A glutamate on a strand of an archaeal phosphopantetheine adenylyltransferase sits among tyrosine and threonine side chains from the binder, an antibody Fv. That strand, with nearby loops and helices, forms the target site. Every structure and binding effect here, however plausible, is computed rather than measured.

Target: MRICVGGTFSPLHRGHKALLDAAFSWGDEVFIGLTTDRFASESRAERVEPYTIRRQELERYLKGRYKKPYRIIPIDDPTGGGAVFSEELDGIVVSKETYETARWINKERLKRGVKPLEILVIDMVPSEIGEPIRGRLIRRGIMDVEGRVIKD

Starting design: VH: EVQLVESGGGVVQPGGSLRLSCVASGFTFSSNSMNWVRQAPGKGLEWVAFVLPGGIAKYYAESVRGRFTISRDDSKNTVFLQMDSLRPEDTAIYYCAKNKERKRGTPGRGVLDHWGQGTLVTVSS VL: QSALTQPASVSGSPGQSITISCTGTSSDVGAYNYVSWYRQHPGEAPKAIIFDANKRPSGISNRFSGSKFGNTASLTISGLQAEDEADYYCAALTIDNQLLFGGGTKVTVL

A model of the two together, with the target as the first chain:
Amino acid sequence: MRICVGGTFSPLHRGHKALLDAAFSWGDEVFIGLTTDRFASESRAERVEPYTIRRQELERYLKGRYKKPYRIIPIDDPTGGGAVFSEELDGIVVSKETYETARWINKERLKRGVKPLEILVIDMVPSEIGEPIRGRLIRRGIMDVEGRVIKD
Amino acid sequence: EVQLVESGGGVVQPGGSLRLSCVASGFTFSSNSMNWVRQAPGKGLEWVAFVLPGGIAKYYAESVRGRFTISRDDSKNTVFLQMDSLRPEDTAIYYCAKNKERKRGTPGRGVLDHWGQGTLVTVSS
Amino acid sequence: QSALTQPASVSGSPGQSITISCTGTSSDVGAYNYVSWYRQHPGEAPKAIIFDANKRPSGISNRFSGSKFGNTASLTISGLQAEDEADYYCAALTIDNQLLFGGGTKVTVL
Repeated sequence: MRICVGGTFSPLHRGHKALLDAAFSWGDEVFIGLTTDRFASESRAERVEPYTIRRQELERYLKGRYKKPYRIIPIDDPTGGGAVFSEELDGIVVSKETYETARWINKERLKRGVKPLEILVIDMVPSEIGEPIRGRLIRRGIMDVEGRVIKD
Repeated sequence: EVQLVESGGGVVQPGGSLRLSCVASGFTFSSNSMNWVRQAPGKGLEWVAFVLPGGIAKYYAESVRGRFTISRDDSKNTVFLQMDSLRPEDTAIYYCAKNKERKRGTPGRGVLDHWGQGTLVTVSS
Repeated sequence: QSALTQPASVSGSPGQSITISCTGTSSDVGAYNYVSWYRQHPGEAPKAIIFDANKRPSGISNRFSGSKFGNTASLTISGLQAEDEADYYCAALTIDNQLLFGGGTKVTVL
């Protein structure tokens, strides 16, 4: 099975790792859409690390943890320039926050006569305070990548 | 031998709550997805809920979303169904069922290859 | 959100073949190859007999075969025997992550 997953993956936190674990457990090959700097910046007030740094950190994590083949593809929009409509894809891993995007992708695939993706929706990973781990909270210094509260 | 044993059924009034349990044995519980499926008296099968290994993904039938919560305790080989705001139409035998394949992505992939004998839930005034 | 469509009943004589249809839409039976069939004897839990449209679980007789074309799945029972008298349900994964059962078919052996 060929499984796709997408995101900014920076800082790489437990929530991202849960998505990747699900994708690599489920798939035989994983396609990872990594947001370009332009796309990552359009929806965020905070600066994110440059694409080249984010890719390098992600590659280091993937090589140290998974043995299955993968590809990292830069994406400038939620569809990856139409990559999510490829007939070669079998499934997608999303969080509850991104589930509606995956449903929209399947409606568009059906309109185009392409088989729908199987959608795995995983729960958001809670932090130490119970709130979901999010990159913006980490960038603001509220919590670390494991969801632990940062003290002075 | 695979065994699934449901418990916690009974008679409750509308608006009441029940918690069902299903204790599993004879397979690697922590590697398998688990389901609840119900059957109203004299009626067909209706899927209710699904939980992936580790509890990382949970799916619900639209008829129970927001009222029922599936969970699992892999250390006790047990899957649960918390049923709140019960209605007369929830009256059914509730089956616990496991997926055949390990590391499942969705409730429909593969098959529900082992089922318990069910526990009866009656919602009546 | 309606149940998949199955005939209410099908009958046959011992030794004959019967076929049960399971009709859905492009959003369920037609969406994926994840179609399964279950047999239920009176007073018993269901038992899986077909998965992935045409595969049999271990221990299921090769008299049971499944197929799927478009939005319709079919279960065929060849060499009909008395113990085949039961209720039969199809199930399919929907594009909305629902597992949708058919209404069931009562098989009678004459």

H: and L: mark the binder's heavy and light chains, each numbered sequentially, and unprefixed residues belong to the target.

The thing to know about the first candidate, L:Y32N, is that it greatly weakens the predicted interaction. In CDR-L1, L:Tyr32 lies against Pro116, Leu117 and Glu118 and hydrogen-bonds to the Leu117 backbone. The variant has no reliable pose, but asparagine is probably too small to cover that surface.

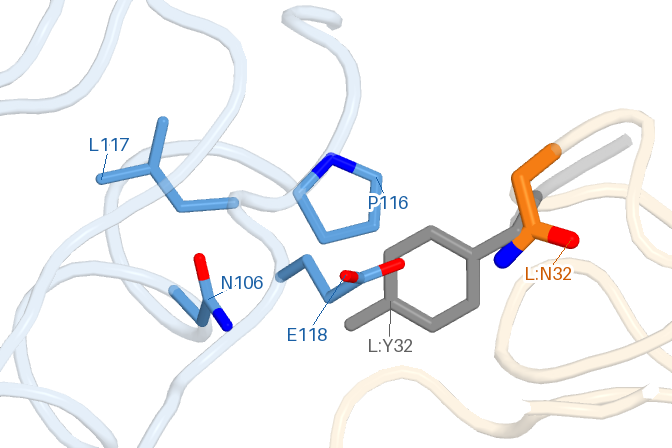
L:Y32N overlaid on the earlier pose near Pro116, Leu117 and Glu118, with the old side chain gray, the new one orange and target residues blue. Dashes in these pictures mark polar contacts in a single prediction; some don't hold up in repeat predictions, and the text doesn't count them.

If you make L:I95F, predicted binding goes down. L:Ile95 in CDR-L3 rests on Pro116. Phenylalanine is also hydrophobic, so the trouble may be fitting a rigid ring where a branched side chain sits.

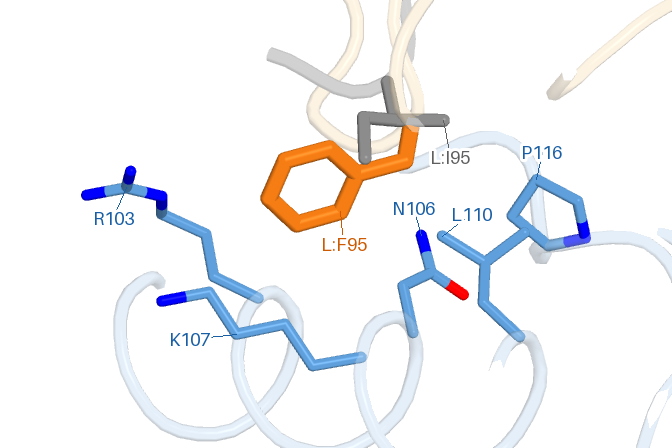
L:I95F beside Asn106, Lys107 and Pro116.

Per the model, binding after H:Y59F moves downward. H:Tyr59 in CDR-H2 touches Val121 and hydrogen-bonds to its backbone. Only the hydroxyl is removed, which suggests that this bond helps position the binder.

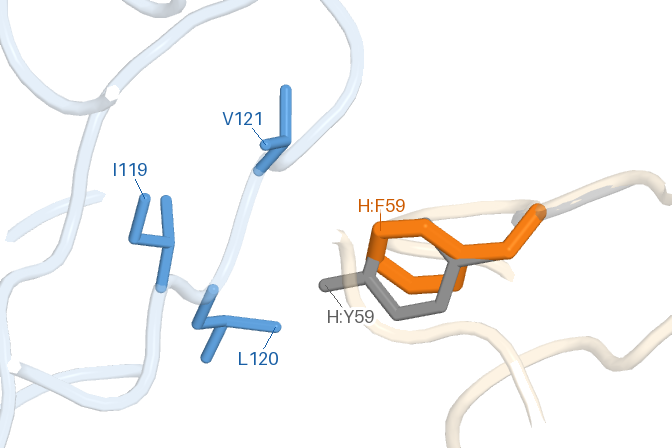
H:Y59F overlaid on the earlier pose by Ile119, Leu120 and Val121.

The variant combining L:S26G and L:Y34Q may well bind less tightly, the model suggests. L:Ser26 only grazes Leu110, whereas L:Tyr34 gives Glu118 both packing and a hydrogen bond. Losing the ring is the likelier cause, though these CDR-L1 replacements are not separated.

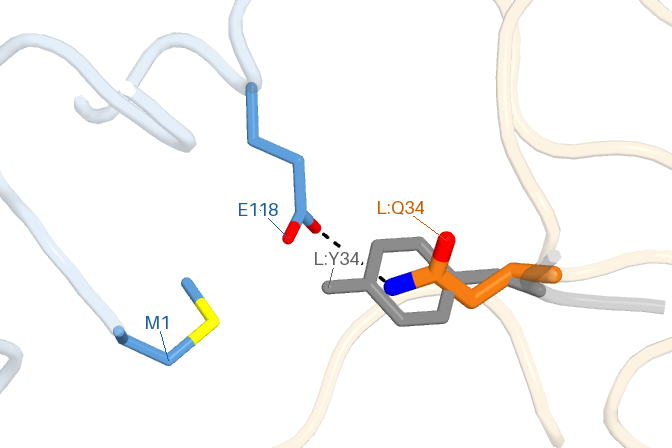
L:Y34Q with Met1 and Glu118.

The next replacement, L:D96L, sharply weakens the modelled interaction. L:Asp96 in CDR-L3 forms a salt bridge with Arg103 on a target helix. Leucine cannot answer that positive charge, which may be why no dependable pose emerges.

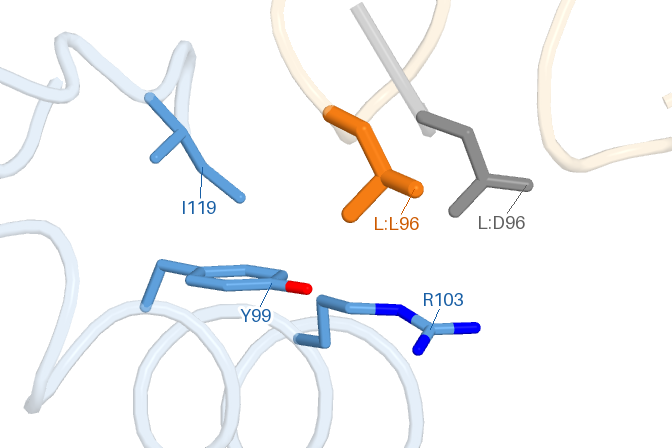
L:D96L near Tyr99, Arg103 and Ile119.

Make H:A57T and L:D96N together, and computed binding goes far down. H:Ala57 in CDR-H2 brushes Leu120, Val121 and Ile122, where threonine adds bulk. Asparagine keeps the shape of L:Asp96 but loses the charge that pairs with Arg103. Either could contribute.

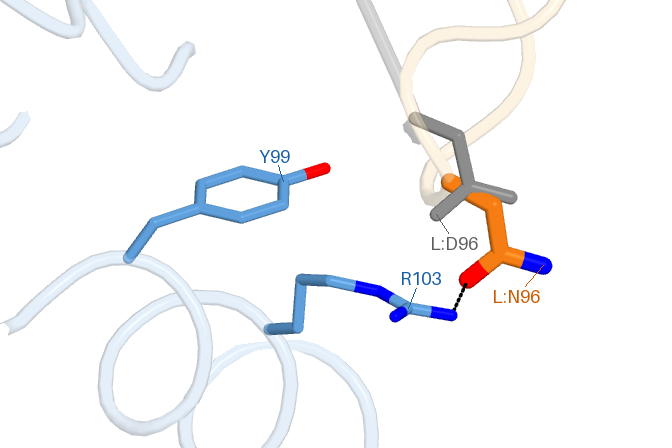
L:D96N with Tyr99 and Arg103.

After H:N99G and L:Y32F, predicted binding moves upward. L:Phe32 gives up the hydrogen bond to Leu117 but still covers Pro116, Leu117 and Glu118, so the ring seems to matter more than the hydroxyl. H:99 in CDR-H3 makes no lasting target contact as either residue. Further along that loop, H:Arg104 gains a salt bridge with Asp28, and H:Arg109 settles against Glu118 and pairs with its charge. Glycine may let the loop rearrange, but neither replacement can be credited alone. Both are carried forward.

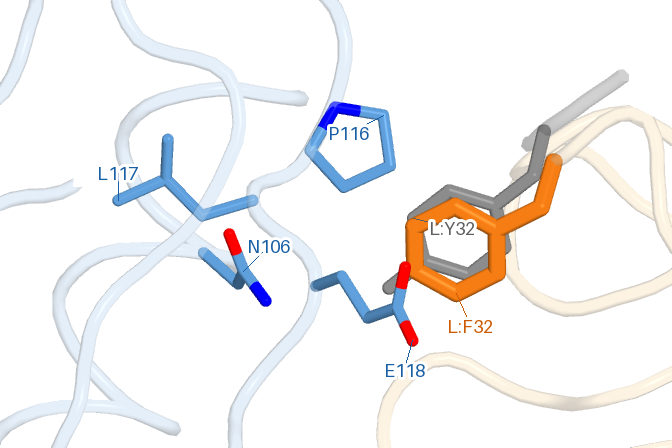
L:Y32F beside Pro116, Leu117 and Glu118.

The candidate with H:Y59W and L:N97K is expected to bind far less tightly than the best design so far. H:Tyr59 and L:Asn97 hydrogen-bond to the strand backbone at Val121 and Ile119, respectively. A larger ring and a long, charged side chain could each disturb that arrangement.

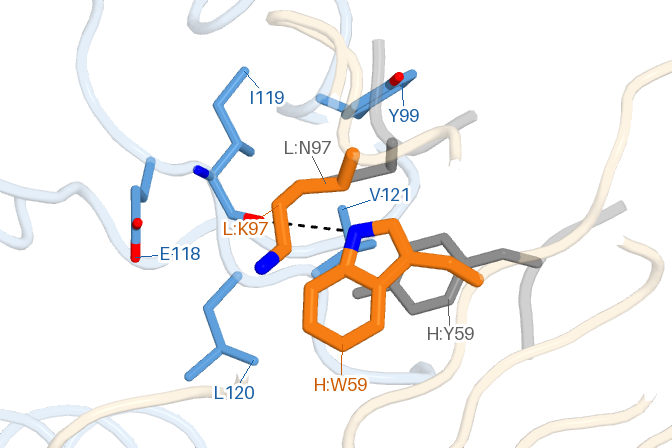
H:Y59W and L:N97K along the strand from Glu118 to Val121.

What to know about L:N97L is that it greatly weakens the predicted interaction. Leucine's side chain cannot take over the hydrogen bond from this CDR-L3 position to Ile119, and it apparently offers too little in exchange.

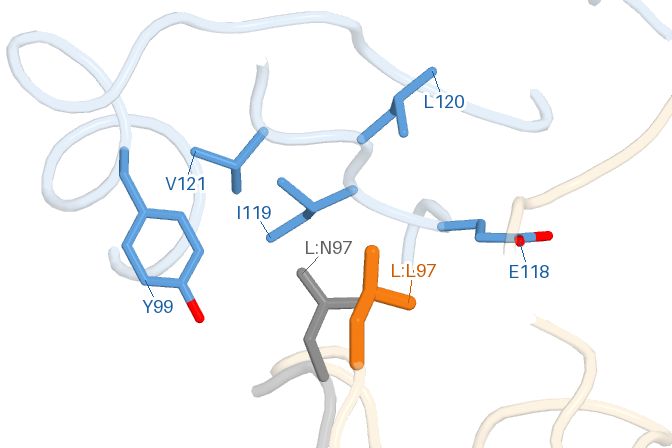
L:N97L overlaid on the earlier pose near Tyr99, Glu118 and Ile119.

If you make H:L112F, modelled binding goes up. This CDR-H3 residue has no persistent target contact before or after, so contacts do not explain the gain. The ring might support the loop from within the antibody. The replacement is kept.

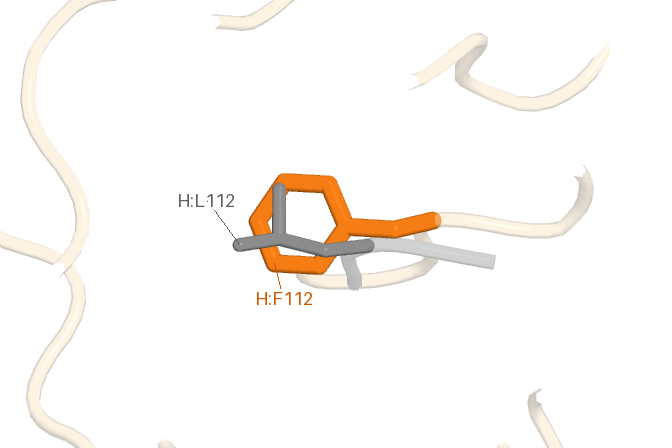
H:L112F, with no target residue close enough to draw.

Per the model, L:D96W sends binding steeply downward. L:Asp96 now has a backbone hydrogen bond with Tyr99 as well as its salt bridge to Arg103. Tryptophan removes the charge and may also crowd this spot.

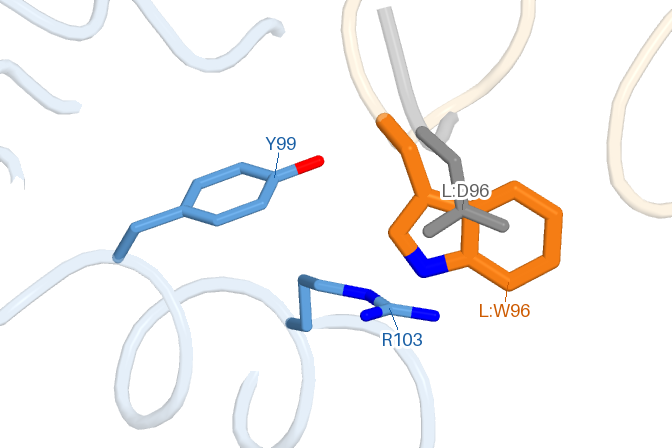
L:D96W beside Tyr99 and Arg103.

Taken together, L:F32Y and L:D96Y give a variant predicted to bind much less tightly. The first restores the starting tyrosine over Pro116 to Glu118, and the second removes the acid facing Arg103. Earlier results at L:96 point toward the second, though this pair cannot settle it.

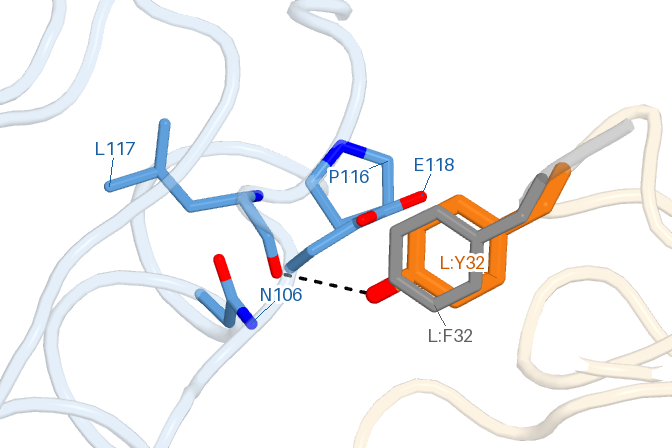
L:F32Y near Pro116, Leu117 and Glu118.

The thing about L:N97W is that it greatly strengthens the computed interaction. The hydrogen bond to Ile119 gives way to an indole lying against Glu118 and Ile119. H:Tyr59 picks up a hydrogen bond to the Ile119 backbone, H:Lys58 meets Asp123, and the framework residue H:Glu62 forms a salt bridge with Arg103. A broad, flat ring seems to repay the lost bond as leucine does not, perhaps by reseating the binder. It is carried forward.

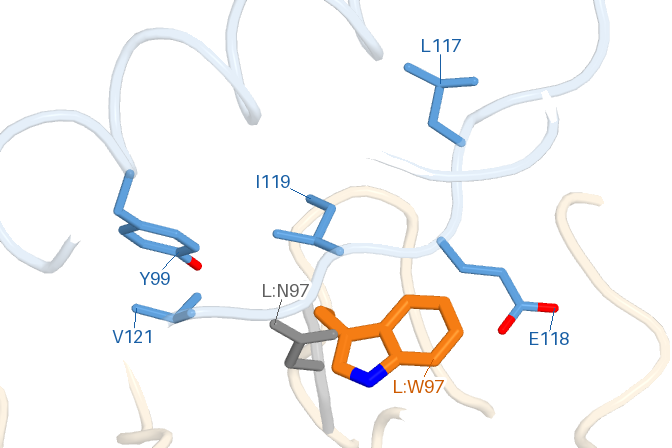
L:N97W among Tyr99, Glu118, Ile119 and Val121.

With H:P107S, predicted binding goes far down. H:Pro107 in CDR-H3 nestles against a hydrophobic patch of Trp26, Ile119 and Leu120. Serine is smaller, polar and more flexible, so it probably costs both packing and loop shape.

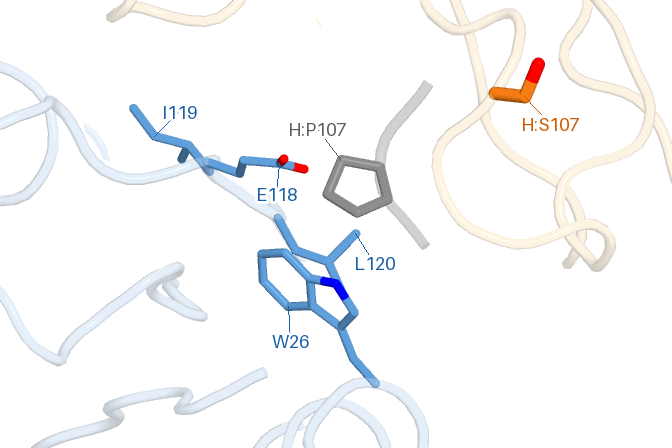
H:P107S overlaid on the earlier pose by Trp26, Ile119 and Leu120.

In the model, binding after L:D96Q moves sharply downward. L:Asp96 now lies against Arg103 while keeping its salt bridge and the bond with Tyr99. Glutamine is polar but longer and neutral, so polarity alone appears insufficient.

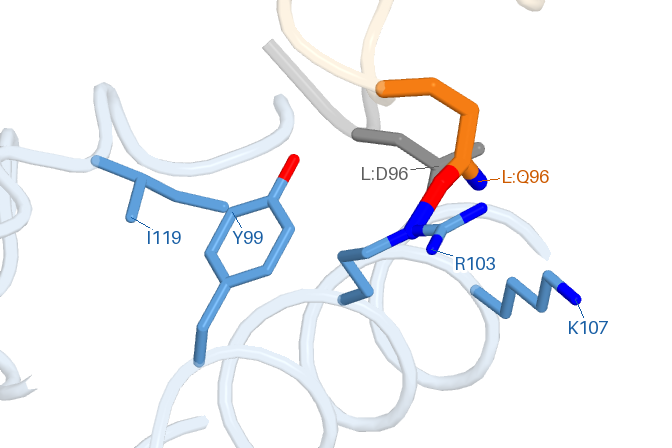
L:D96Q near Tyr99, Arg103 and Lys107.

Taken alone, L:I95E may well bind far less tightly, by prediction, than the best design so far. L:Ile95 fits among Asn106, Lys107 and Pro116, with a backbone hydrogen bond to Asn106. Despite the nearby lysine, glutamate likely pays too much for being partly buried.

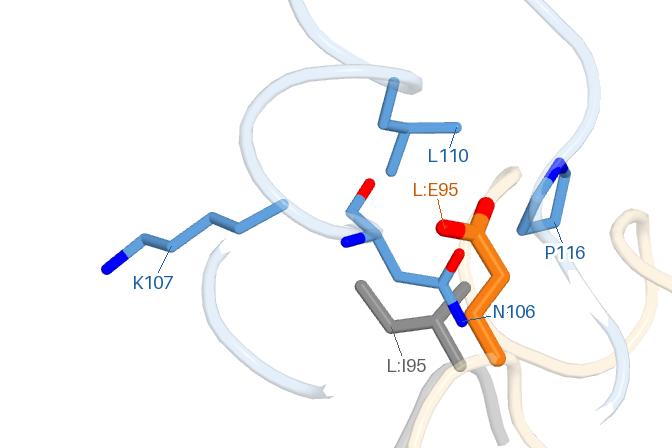
L:I95E overlaid on the earlier pose among Asn106, Lys107 and Pro116.

The pairing of L:Y34N and L:D96E greatly weakens the predicted interaction. Asparagine shortens the side chain that reaches Glu118, while glutamate keeps the charge facing Arg103 but extends it by one carbon. With no trustworthy pose and both changed at once, glutamate's own effect remains unknown.

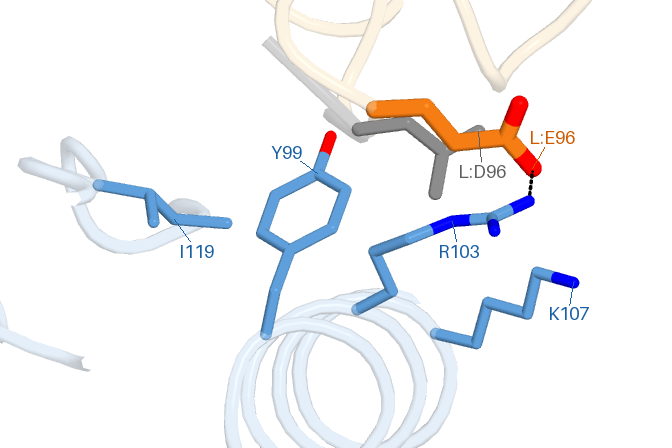
L:D96E with Tyr99, Arg103 and Lys107.

The best design overall carries H:N99G, H:L112F, L:Y32F and L:N97W. Its interface is modelled with confidence, and it is predicted to bind far better than the start.

Final design: VH: EVQLVESGGGVVQPGGSLRLSCVASGFTFSSNSMNWVRQAPGKGLEWVAFVLPGGIAKYYAESVRGRFTISRDDSKNTVFLQMDSLRPEDTAIYYCAKGKERKRGTPGRGVFDHWGQGTLVTVSS VL: QSALTQPASVSGSPGQSITISCTGTSSDVGAFNYVSWYRQHPGEAPKAIIFDANKRPSGISNRFSGSKFGNTASLTISGLQAEDEADYYCAALTIDWQLLFGGGTKVTVL

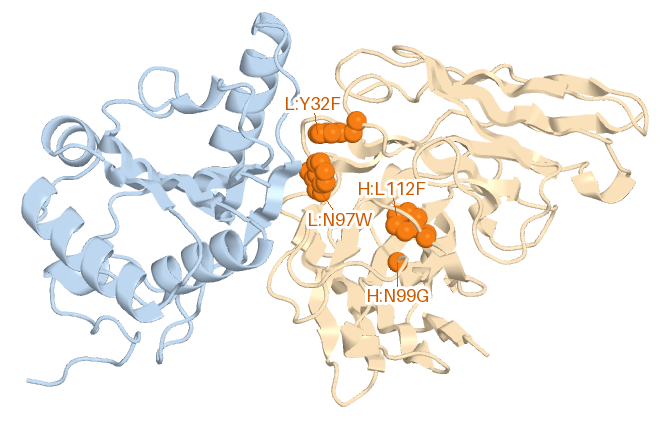
The final complex, with the target pale blue, the binder pale orange and side chains that differ from the start as orange spheres.

Against this target, the predictions favor aromatic cover along Pro116 to Val121: phenylalanine at L:32 over Pro116 and Leu117, tryptophan at L:97 over Glu118 and Ile119, and tyrosine at H:59, whose hydroxyl can bond to the strand backbone. L:Tyr34 holds Glu118, though it is only ever replaced alongside another residue. On the helical side, they favor aspartate at L:96 facing Arg103 and a compact hydrophobe, isoleucine, at L:95. Proline at H:107 suits the Trp26 patch, and H:Ile56 and H:Lys58 hold Asp123 at the strand's end. Away from direct contact, H:Phe112 helps, and H:Gly99 is supported only together with L:Phe32.

The predictions disfavor neutral residues at L:96, a ring or an acid at L:95, leucine at L:97, loss of the H:59 hydroxyl, and small polar side chains at L:32 or H:107.